# Designing a minibinder against a perlucin-like protein

The target, a perlucin-like protein from Veneridae clams: MNRLACIIFQLIGLTYCTDCPDGWFAFEGSCYLIGSHAMHFTEAESYCRQHGGNLVHVETRTEDLFLKGFIHTHLAGKDYWIGMTDETIEGVWRWYGTGTNVRFTDWAPTEPQDNGHGEDCAVFHHPNYQWADVPCASNRIPFCEKKVGGGELVSVIG

The starting binder, 64 residues long: QELSDEEKYQFSQLEYQLFQLMFKAFMKQLEENGGDDMSDEDVLKEFDIFQEEHEDDFEEALAQ

Folding the sequences together gives this model.
Amino acid sequence: MNRLACIIFQLIGLTYCTDCPDGWFAFEGSCYLIGSHAMHFTEAESYCRQHGGNLVHVETRTEDLFLKGFIHTHLAGKDYWIGMTDETIEGVWRWYGTGTNVRFTDWAPTEPQDNGHGEDCAVFHHPNYQWADVPCASNRIPFCEKKVGGGELVSVIG
Amino acid sequence: QELSDEEKYQFSQLEYQLFQLMFKAFMKQLEENGGDDMSDEDVLKEFDIFQEEHEDDFEEALAQ
């Protein structure tokens, strides 16, 4: 099925079309997928890549609010991996895979913590789904993202 | 009985679309009303209320 999913905001006259595969849900030019079970961080990244994406990179407050709101509404009670680690330099968090600097964060109060030695990875942490650091070898659910060229914006505007 | 992955996604696709539509409408309303300085917690509480008040209307719109 090769169709644009279109959502119409009647109050503002906008048409929003997304082109996400079945099982993914859309927000602002990205598609998101929730993994089926908890796994280690690197397994979670592999899971997302096998599905054509990567663990989520949260770049704006609006994206963060959307994702936290979605988890709160539909997925409450568990933690979800964010694609962010400080493996290379302790205390310096970078997006996994690209290594780019993290510019936006939403750490819970007192996070990140120096709770132990070894690798630290980030999660959306229940119940507020602000971010926390946890051992990368712990088991959390993958939260995948891929950026798709959303279907061409169809200009039906005269 | 556990649902297959495909059945889970089909069952929830309308909910995903509904959530996205409501979130976008809510955020636009929030920006127009000067709510950019609210805490995330307060924003999400207001969004819960917005969802309860408007879900039926948005579901009807999507079914068309």

The site centres on a target helix bearing Leu65, Phe66 and Phe70 alongside the charged Arg61 and Lys68, next to strand residues Phe25, Ala26 and Phe27. The binder meets it with two helices and their connecting loop.

All structures and binding effects here are computed, not measured. Every mutation is in the binder, and each mutant is compared with the parent, the best design so far.

## Mutant 1

What happens with lysine in place of both Phe11 and Ser12, and glutamine in place of Glu41? None of the three has a lasting target contact.

Prediction: Binding is improved, and this becomes the parent. The lysines make no steady contact, and Gln41 only grazes target Asn128. The binder repositions, bringing its Tyr16 and Phe19 against target His74, while its Gln20 loses a hydrogen bond to the target Ala26 backbone. The gain may therefore be indirect.

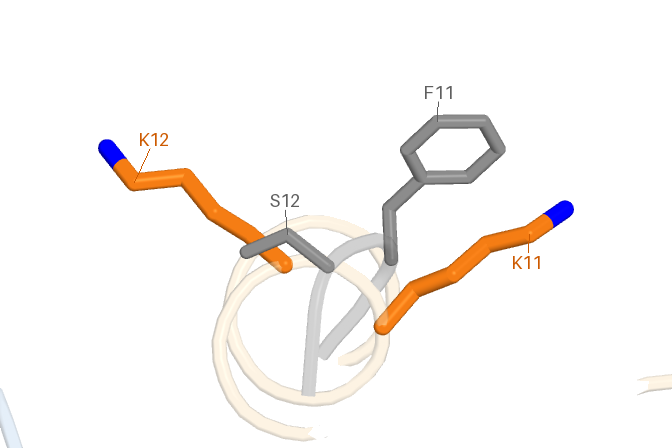
Lysines in place of Phe11 and Ser12, with the old binder overlaid on the new pose; close-ups show old side chains gray, new ones orange and target residues blue, though none is near enough here. These views use one predicted model apiece and draw its polar contacts as dashes; the text goes by what most predictions agree on, which may be fewer bonds.

## Mutant 2

How does the binder fare with methionine in place of Leu18, tyrosine in place of Phe23 and asparagine in place of Asp40? Leu18 is free of the target. Phe23 rests against target Phe27, Leu65 and Phe66, and Asp40 forms salt bridges with target Arg61 and Lys68.

Prediction: Binding is sharply reduced, and no reliable complex emerges. A hydroxyl in a greasy pocket and a lost charge are both plausible causes.

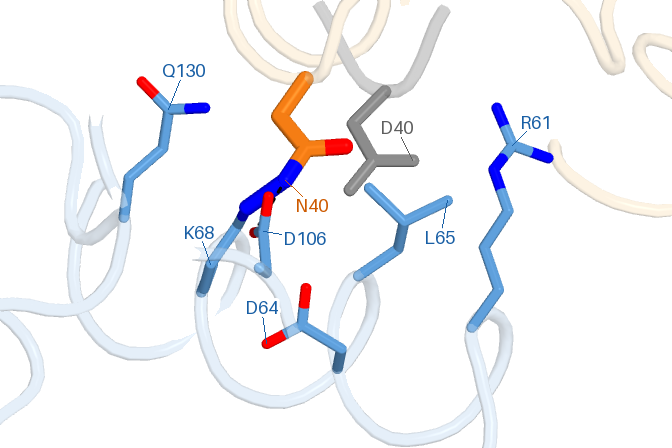
Asparagine in place of Asp40, with target Arg61, Asp64, Lys68 and Asp106.

## Mutant 3

What about threonine in place of Gln13, glutamine in place of Ser39 and glutamate in place of Asp40? Gln13 brushes target Gly23 and Trp24, Ser39 brushes target Arg61, and Asp40 holds the salt bridges.

Prediction: There is a large reduction in binding, with no trustworthy pose. Glutamate keeps the charge, but its extra length may misplace it near the target's acidic Asp64 and Asp106.

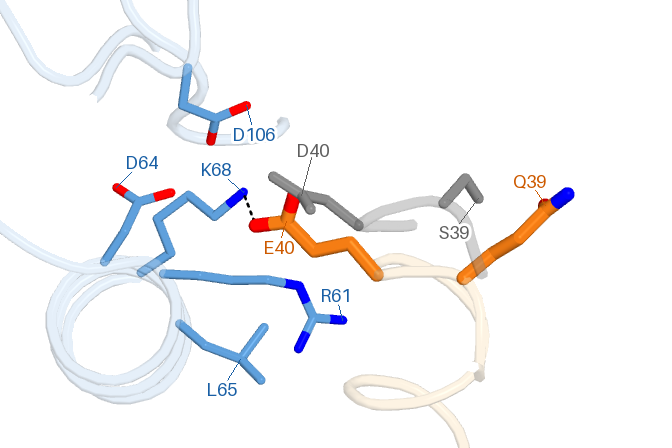
Glutamate in place of Asp40 and glutamine in place of Ser39, with target Arg61, Asp64, Lys68 and Asp106.

## Mutant 4

What comes of glutamine in place of Tyr9, methionine in place of Tyr16 and glutamine in place of Met38? Tyr9 lies against target Asp22 and Gly23, hydrogen-bonding to the latter's backbone. Tyr16 contacts target Phe25, Phe70 and His74, and Met38 bonds through its backbone to target Arg61.

Prediction: Binding is reduced. Gln38 keeps the backbone bond, but Gln9 only skims target Gly23 and Met16 misses target His74. Losing the two rings probably thins the interface.

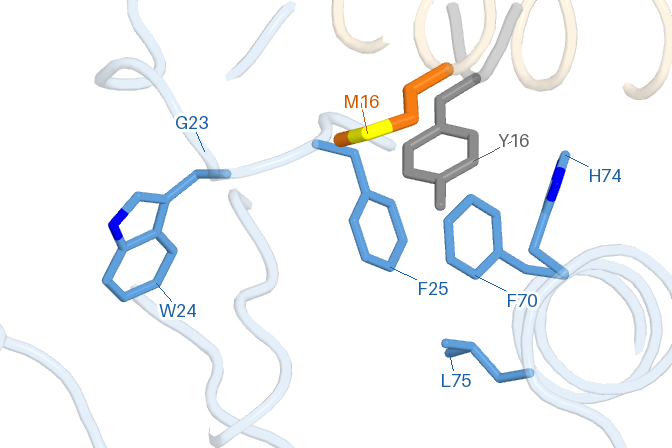
Methionine in place of Tyr16, with target Phe25, Phe70 and His74.

## Mutant 5

What follows from arginine in place of Gln20, leucine in place of Met38 and arginine in place of Gln51? Gln20 hydrogen-bonds to target Tyr16 and also contacts target Ala26, Phe27 and Phe66. Met38 has its backbone bond, and Gln51 grazes target Thr73.

Prediction: Improved binding makes this the parent. Arg20 keeps those contacts except target Phe27, while Leu38 and Arg51 behave like their predecessors. The contacts do not explain the gain.

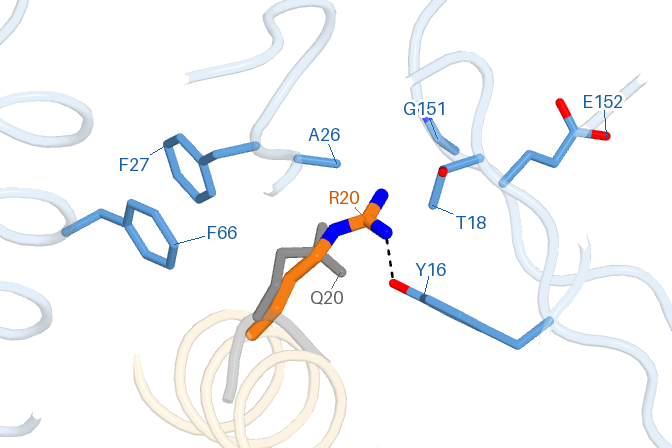
Arginine in place of Gln20, with target Tyr16, Ala26, Phe27 and Phe66.

## Mutant 6

What is the effect of phenylalanine in place of Tyr16, asparagine in place of Asp40 and phenylalanine in place of Gln41? Tyr16 meets target Phe25, Phe70 and His74, Asp40 pairs with target Arg61 and Lys68, and Gln41 has no steady partner.

Prediction: Binding is greatly reduced. Phe16 trades target His74 for Ala26 and Phe66, and Phe41 skims target Asn128. Asn40 hydrogen-bonds to target Arg61, Asp64 and Asp106, but these neutral bonds may be a poor substitute for salt bridges.

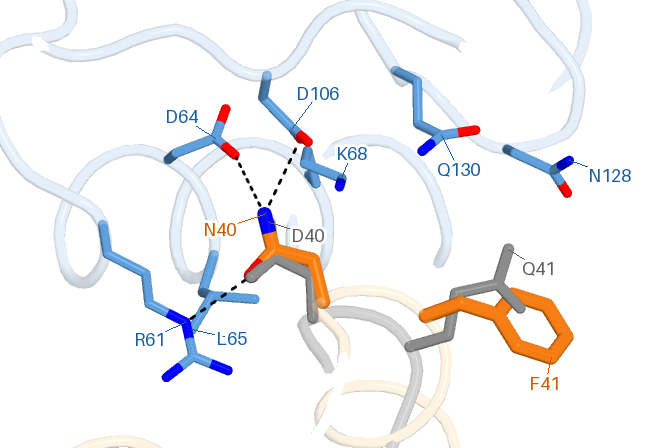
Asparagine in place of Asp40 and phenylalanine in place of Gln41, with target Arg61, Lys68 and Asn128.

## Mutant 7

What do alanine in place of Glu15, arginine in place of Glu31 and leucine in place of Gly35 do? The first two sit in the first helix and the third in the loop, all without steady target contact.

Prediction: Binding is improved, and all three mutations carry forward in a new parent. Ala15 just reaches target His74, Arg31 just reaches target Thr62, and Leu35 stays free. Such light contacts explain little, though removing negative charge or stabilizing the first helix might help.

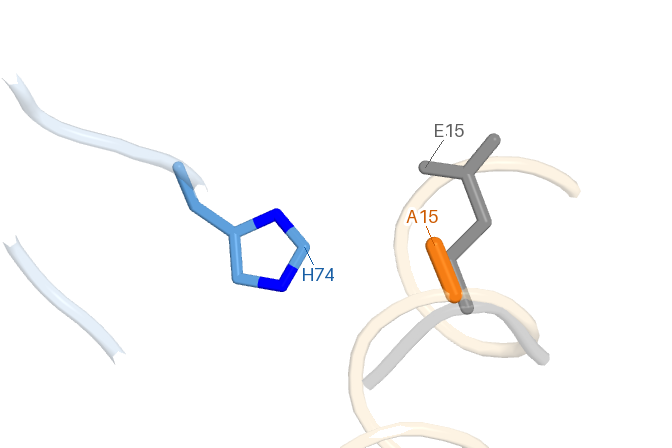
Alanine in place of Glu15, with target His74.

## Mutant 8

What happens with tryptophan in place of Phe23, isoleucine in place of Leu44 and aspartate in place of Ala61? Phe23 contacts target Phe27, Leu65 and Phe66, Leu44 contacts target Leu65 and Lys68, and Ala61 has no steady partner.

Prediction: The mutant shows reduced binding. Trp23 exchanges target Phe27 for Gly69, and Ile44 adds target Gly69 and His72. The binder moves, and its Asp36 loses a backbone bond to target Arg61. The larger ring may push it out of register.

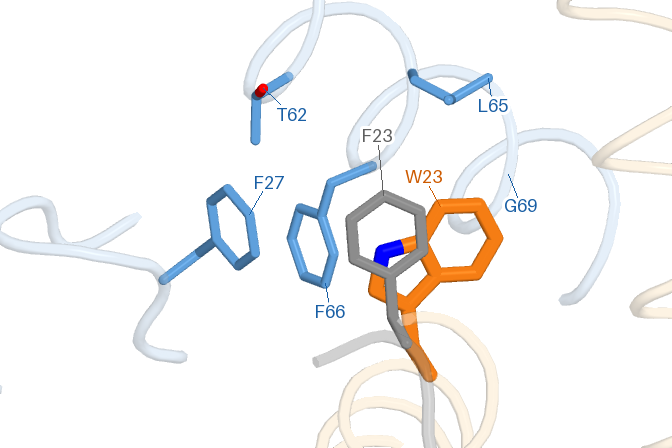
Tryptophan in place of Phe23, with target Phe27, Leu65, Phe66 and Gly69.

## Mutant 9

How about arginine in place of Gln13, glutamate in place of Ala15 and isoleucine in place of Val43? The first two brush target Trp24 and His74 respectively, and Val43 leans on target Leu65.

Prediction: Binding is essentially unchanged, so the parent stays. Ile43 still meets target Leu65, while Arg13 and Glu15 make no steady contact. As the binder resettles, hydrogen bonds gained by its Arg20 and Arg31 may offset one lost by its Tyr9. Restoring Glu15 carries no evident cost in this combination.

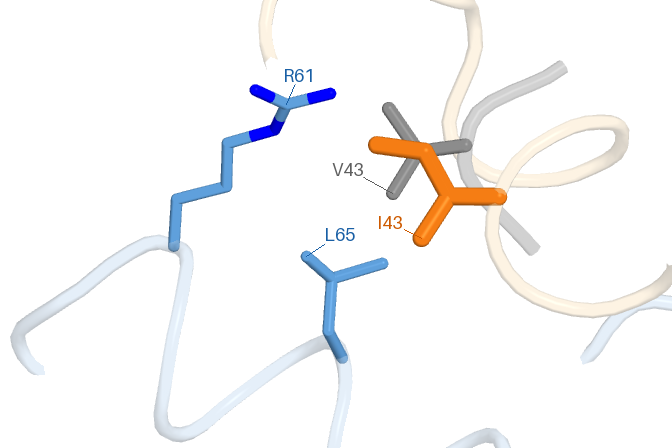
Isoleucine in place of Val43, with target Arg61 and Leu65.

## Mutant 10

What results from tyrosine in place of Phe23, methionine in place of Arg51 and threonine in place of Ala63? Phe23 occupies its hydrophobic pocket, Arg51 hydrogen-bonds to target Thr73 in this parent, and Ala63 is clear of the target.

Prediction: Binding is strongly reduced, leaving no dependable pose. As in mutant 2, the Tyr23 hydroxyl may suit the pocket poorly, but methionine also cannot replace arginine's hydrogen bond.

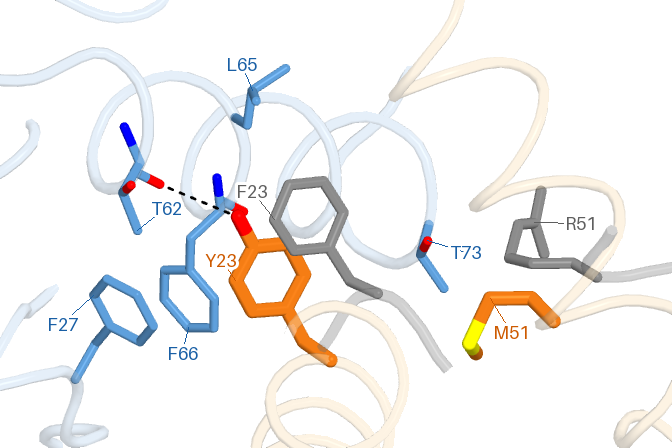
Tyrosine in place of Phe23 and methionine in place of Arg51, with target Phe27, Leu65, Phe66 and Thr73.

## Mutant 11

What about valine in place of Tyr9, asparagine in place of Tyr16 and histidine in place of Arg20? Tyr9 bonds to the target Gly23 backbone, Tyr16 meets target Phe25, Phe70 and His74, and Arg20 now lies against target Ala26 and Phe27.

Prediction: Reduced binding is the result. His20 hydrogen-bonds to target Tyr16 and the Ala26 backbone, but Val9 loses touch with the target. The binder shifts, and neither its Asn16 nor its Phe19 holds target His74. The new bonds apparently cannot repay these losses.

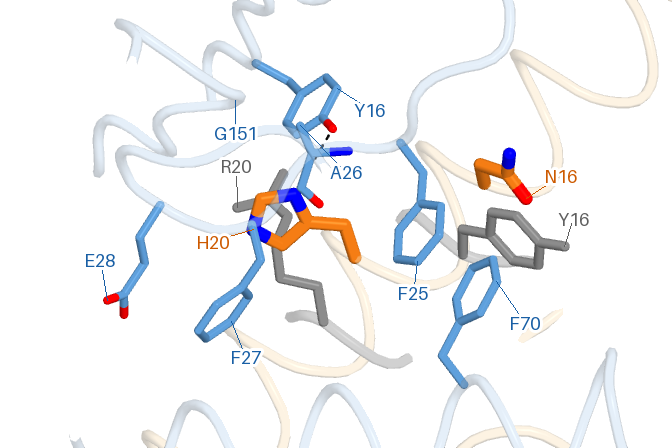
Histidine in place of Arg20 and asparagine in place of Tyr16, with target Tyr16, Phe25, Ala26, Phe27 and Phe70.

## Mutant 12

How does the binder respond to glutamine in place of Tyr16, arginine in place of Gln17 and methionine in place of Arg51? Tyr16 sits among the target's rings, Gln17 has no steady partner, and Arg51 bonds to target Thr73.

Prediction: Binding is heavily reduced, and the binder cannot be placed with confidence. Giving up aromatic packing and a hydrogen bond together is a likely cause.

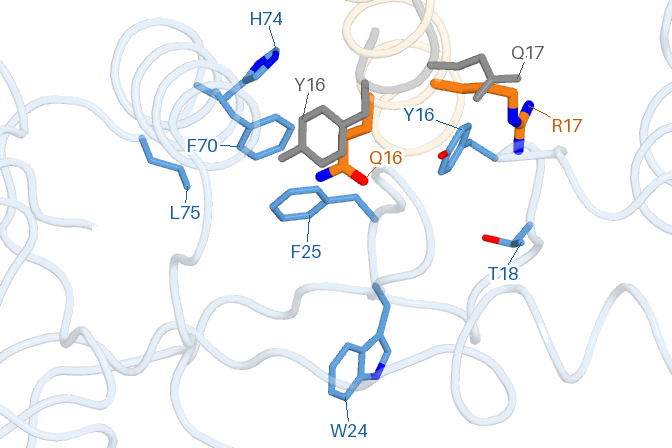
Glutamine in place of Tyr16 and arginine in place of Gln17, with target Phe25, Phe70 and His74.

## Mutant 13

What do glutamine in place of Tyr16, methionine in place of Ala61 and proline in place of Ala63 bring? Of these, only Tyr16 engages the target, at Phe25, Phe70 and His74.

Prediction: Binding is reduced. Gln16 retains only target Phe70, and binder Phe19 slips off target His74 in a changed pose. Met61 and Pro63 remain free, so the missing ring is the likeliest cause, although proline can fray a helix end.

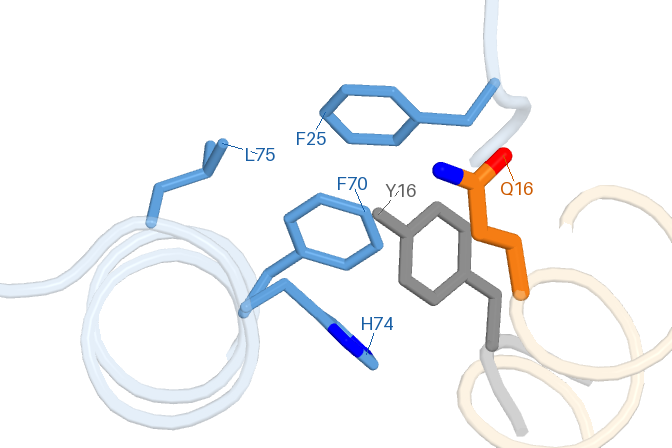
Glutamine in place of Tyr16, with target Phe25, Phe70 and His74.

## Mutant 14

What happens with glutamate in place of both Leu14 and Arg51, and leucine in place of Ala63? Only Arg51 has a steady contact, its hydrogen bond to target Thr73.

Prediction: Binding suffers a large reduction. The binder moves, Glu51 merely grazes target Thr73, and the other two stay clear. The lost bond, added negative charge or a disturbed fold could each contribute.

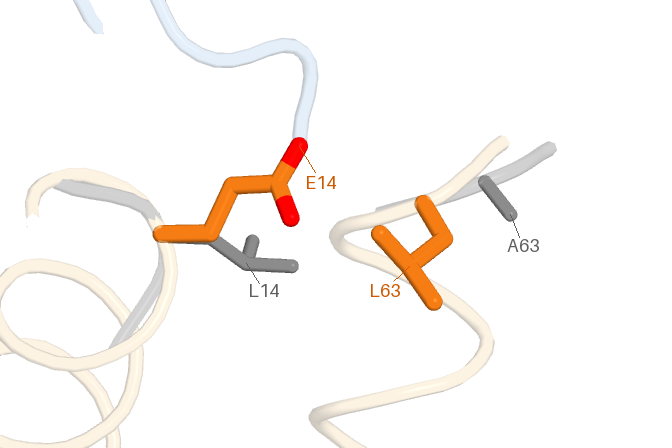
Leucine in place of Ala63 and glutamate in place of Leu14, with the old binder overlaid on the new pose and no target residue in range.

## Mutant 15

What comes of glutamine in place of Met27, arginine in place of Ser39 and tyrosine in place of Leu44? Met27 brushes target Thr62 and Leu65, Ser39 brushes target Arg61, and Leu44 rests on target Leu65 and Lys68.

Prediction: Binding is much reduced. In an altered pose, Tyr44 bonds to the target Leu65 backbone and reaches Gly69 but leaves Lys68. Gln27 and Arg39 keep the same faint contacts. Bulk at position 44, or repulsion between Arg39 and target Arg61, may be responsible.

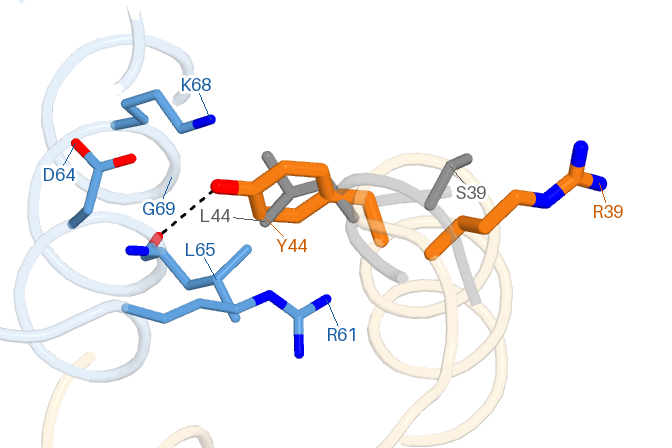
Tyrosine in place of Leu44 and arginine in place of Ser39, with target Arg61, Leu65, Lys68 and Gly69.

## Mutant 16

What follows from glutamine in place of Tyr16, aspartate in place of Phe23 and lysine in place of Ala61? The two rings together cover target Phe25, Phe27, Leu65, Phe66, Phe70 and His74, while Ala61 is free.

Prediction: Binding is severely reduced, with no credible complex. Gln16 was less damaging in mutant 13, which suggests an added cost from putting a charge in the hydrophobic pocket.

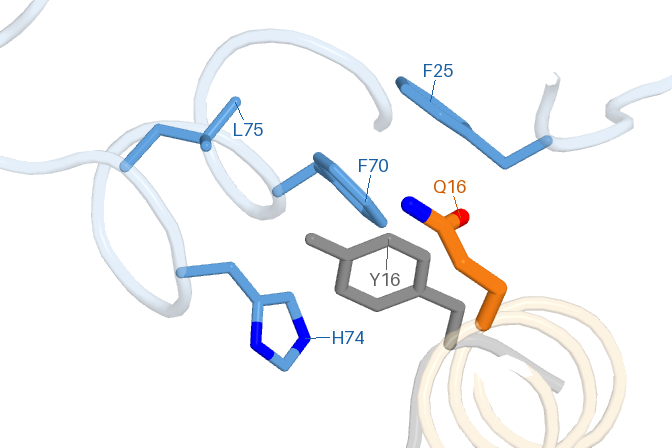
Glutamine in place of Tyr16, overlaid on the parent's pose, with target Phe25, Phe70 and His74.

## Mutant 17

How do isoleucine in place of Phe19, leucine in place of Phe23 and valine in place of Leu62 fare? Phe19 spans target Phe66, Gly69, Phe70, Thr73 and His74, Phe23 fills the adjoining pocket, and Leu62 is free.

Prediction: Greatly reduced binding comes with an uncertain pose. The new side chains are still hydrophobic, so ring size and flatness probably matter at one or both interface positions.

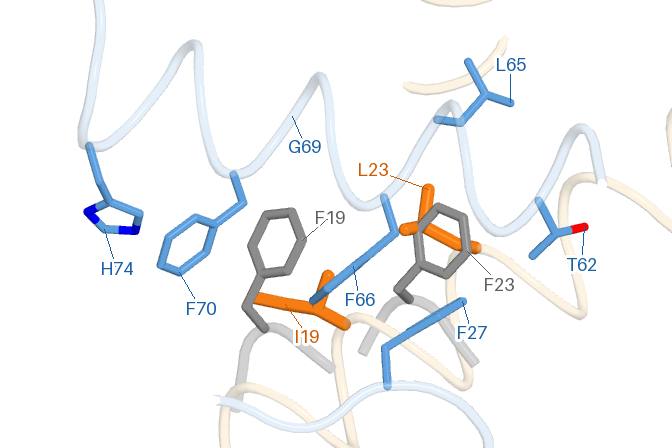
Isoleucine in place of Phe19 and leucine in place of Phe23, with target Phe27, Leu65, Phe66 and Phe70.

## Mutant 18

What is the effect of proline in place of Tyr9, tyrosine in place of Phe19 and glutamate in place of Asp40? Tyr9 bonds to target Gly23, Phe19 lies along the target helix, and Asp40 bridges target Arg61 and Lys68.

Prediction: Binding is sharply reduced, and the binder is displaced. Tyr19 keeps the old contacts and adds hydrogen bonds to the target backbone. However, Glu40 loses target Lys68, and Pro9 loses its contact and may kink the helix. These losses plausibly outweigh the new bonds.

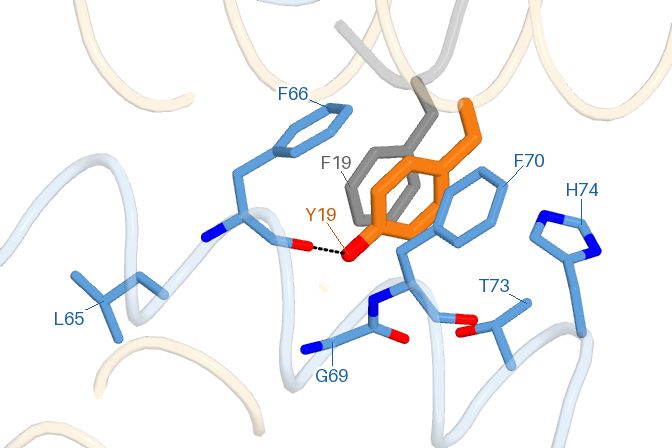
Tyrosine in place of Phe19, with target Phe66, Gly69, Phe70, Thr73 and His74.

## What this target wants

The best design is mutant 7, which also carries the mutations of mutants 1 and 5. Its modelled interface is confident, and its predicted binding is greatly improved over the start.

Its sequence: QELSDEEKYQKKQLAYQLFRLMFKAFMKQLRENGLDDLSDQDVLKEFDIFREEHEDDFEEALAQ

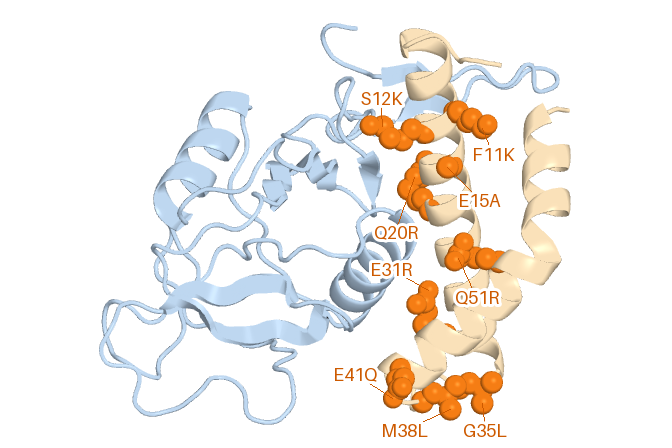
The final complex, with the target pale blue, the binder pale orange and side chains that differ from the start as orange spheres.

The predictions favor an aromatic face on the binder's first helix: Tyr16 against target Phe25, Phe70 and His74, Phe19 along the target helix, and Phe23 against target Phe27, Leu65 and Phe66. Tyr9 and Arg20 extend this face to target Gly23 and Ala26.

On the second helix, they favor a short acid, Asp40, between target Arg61 and Lys68, medium aliphatic side chains at 43 and 44 over target Leu65, and Arg51 near target Thr73. The binder's loop holds target Arg61 through the backbone at 36 and 38, and position 38 accepts methionine or leucine.

Mutations came in groups, so no single one is isolated. Still, the predictions argue against replacing the interface rings, neutralizing or lengthening Asp40, putting a bulky ring at 44, or trading Arg51 for methionine or glutamate, even where new hydrogen bonds appear. They favor keeping this core and varying the positions around it.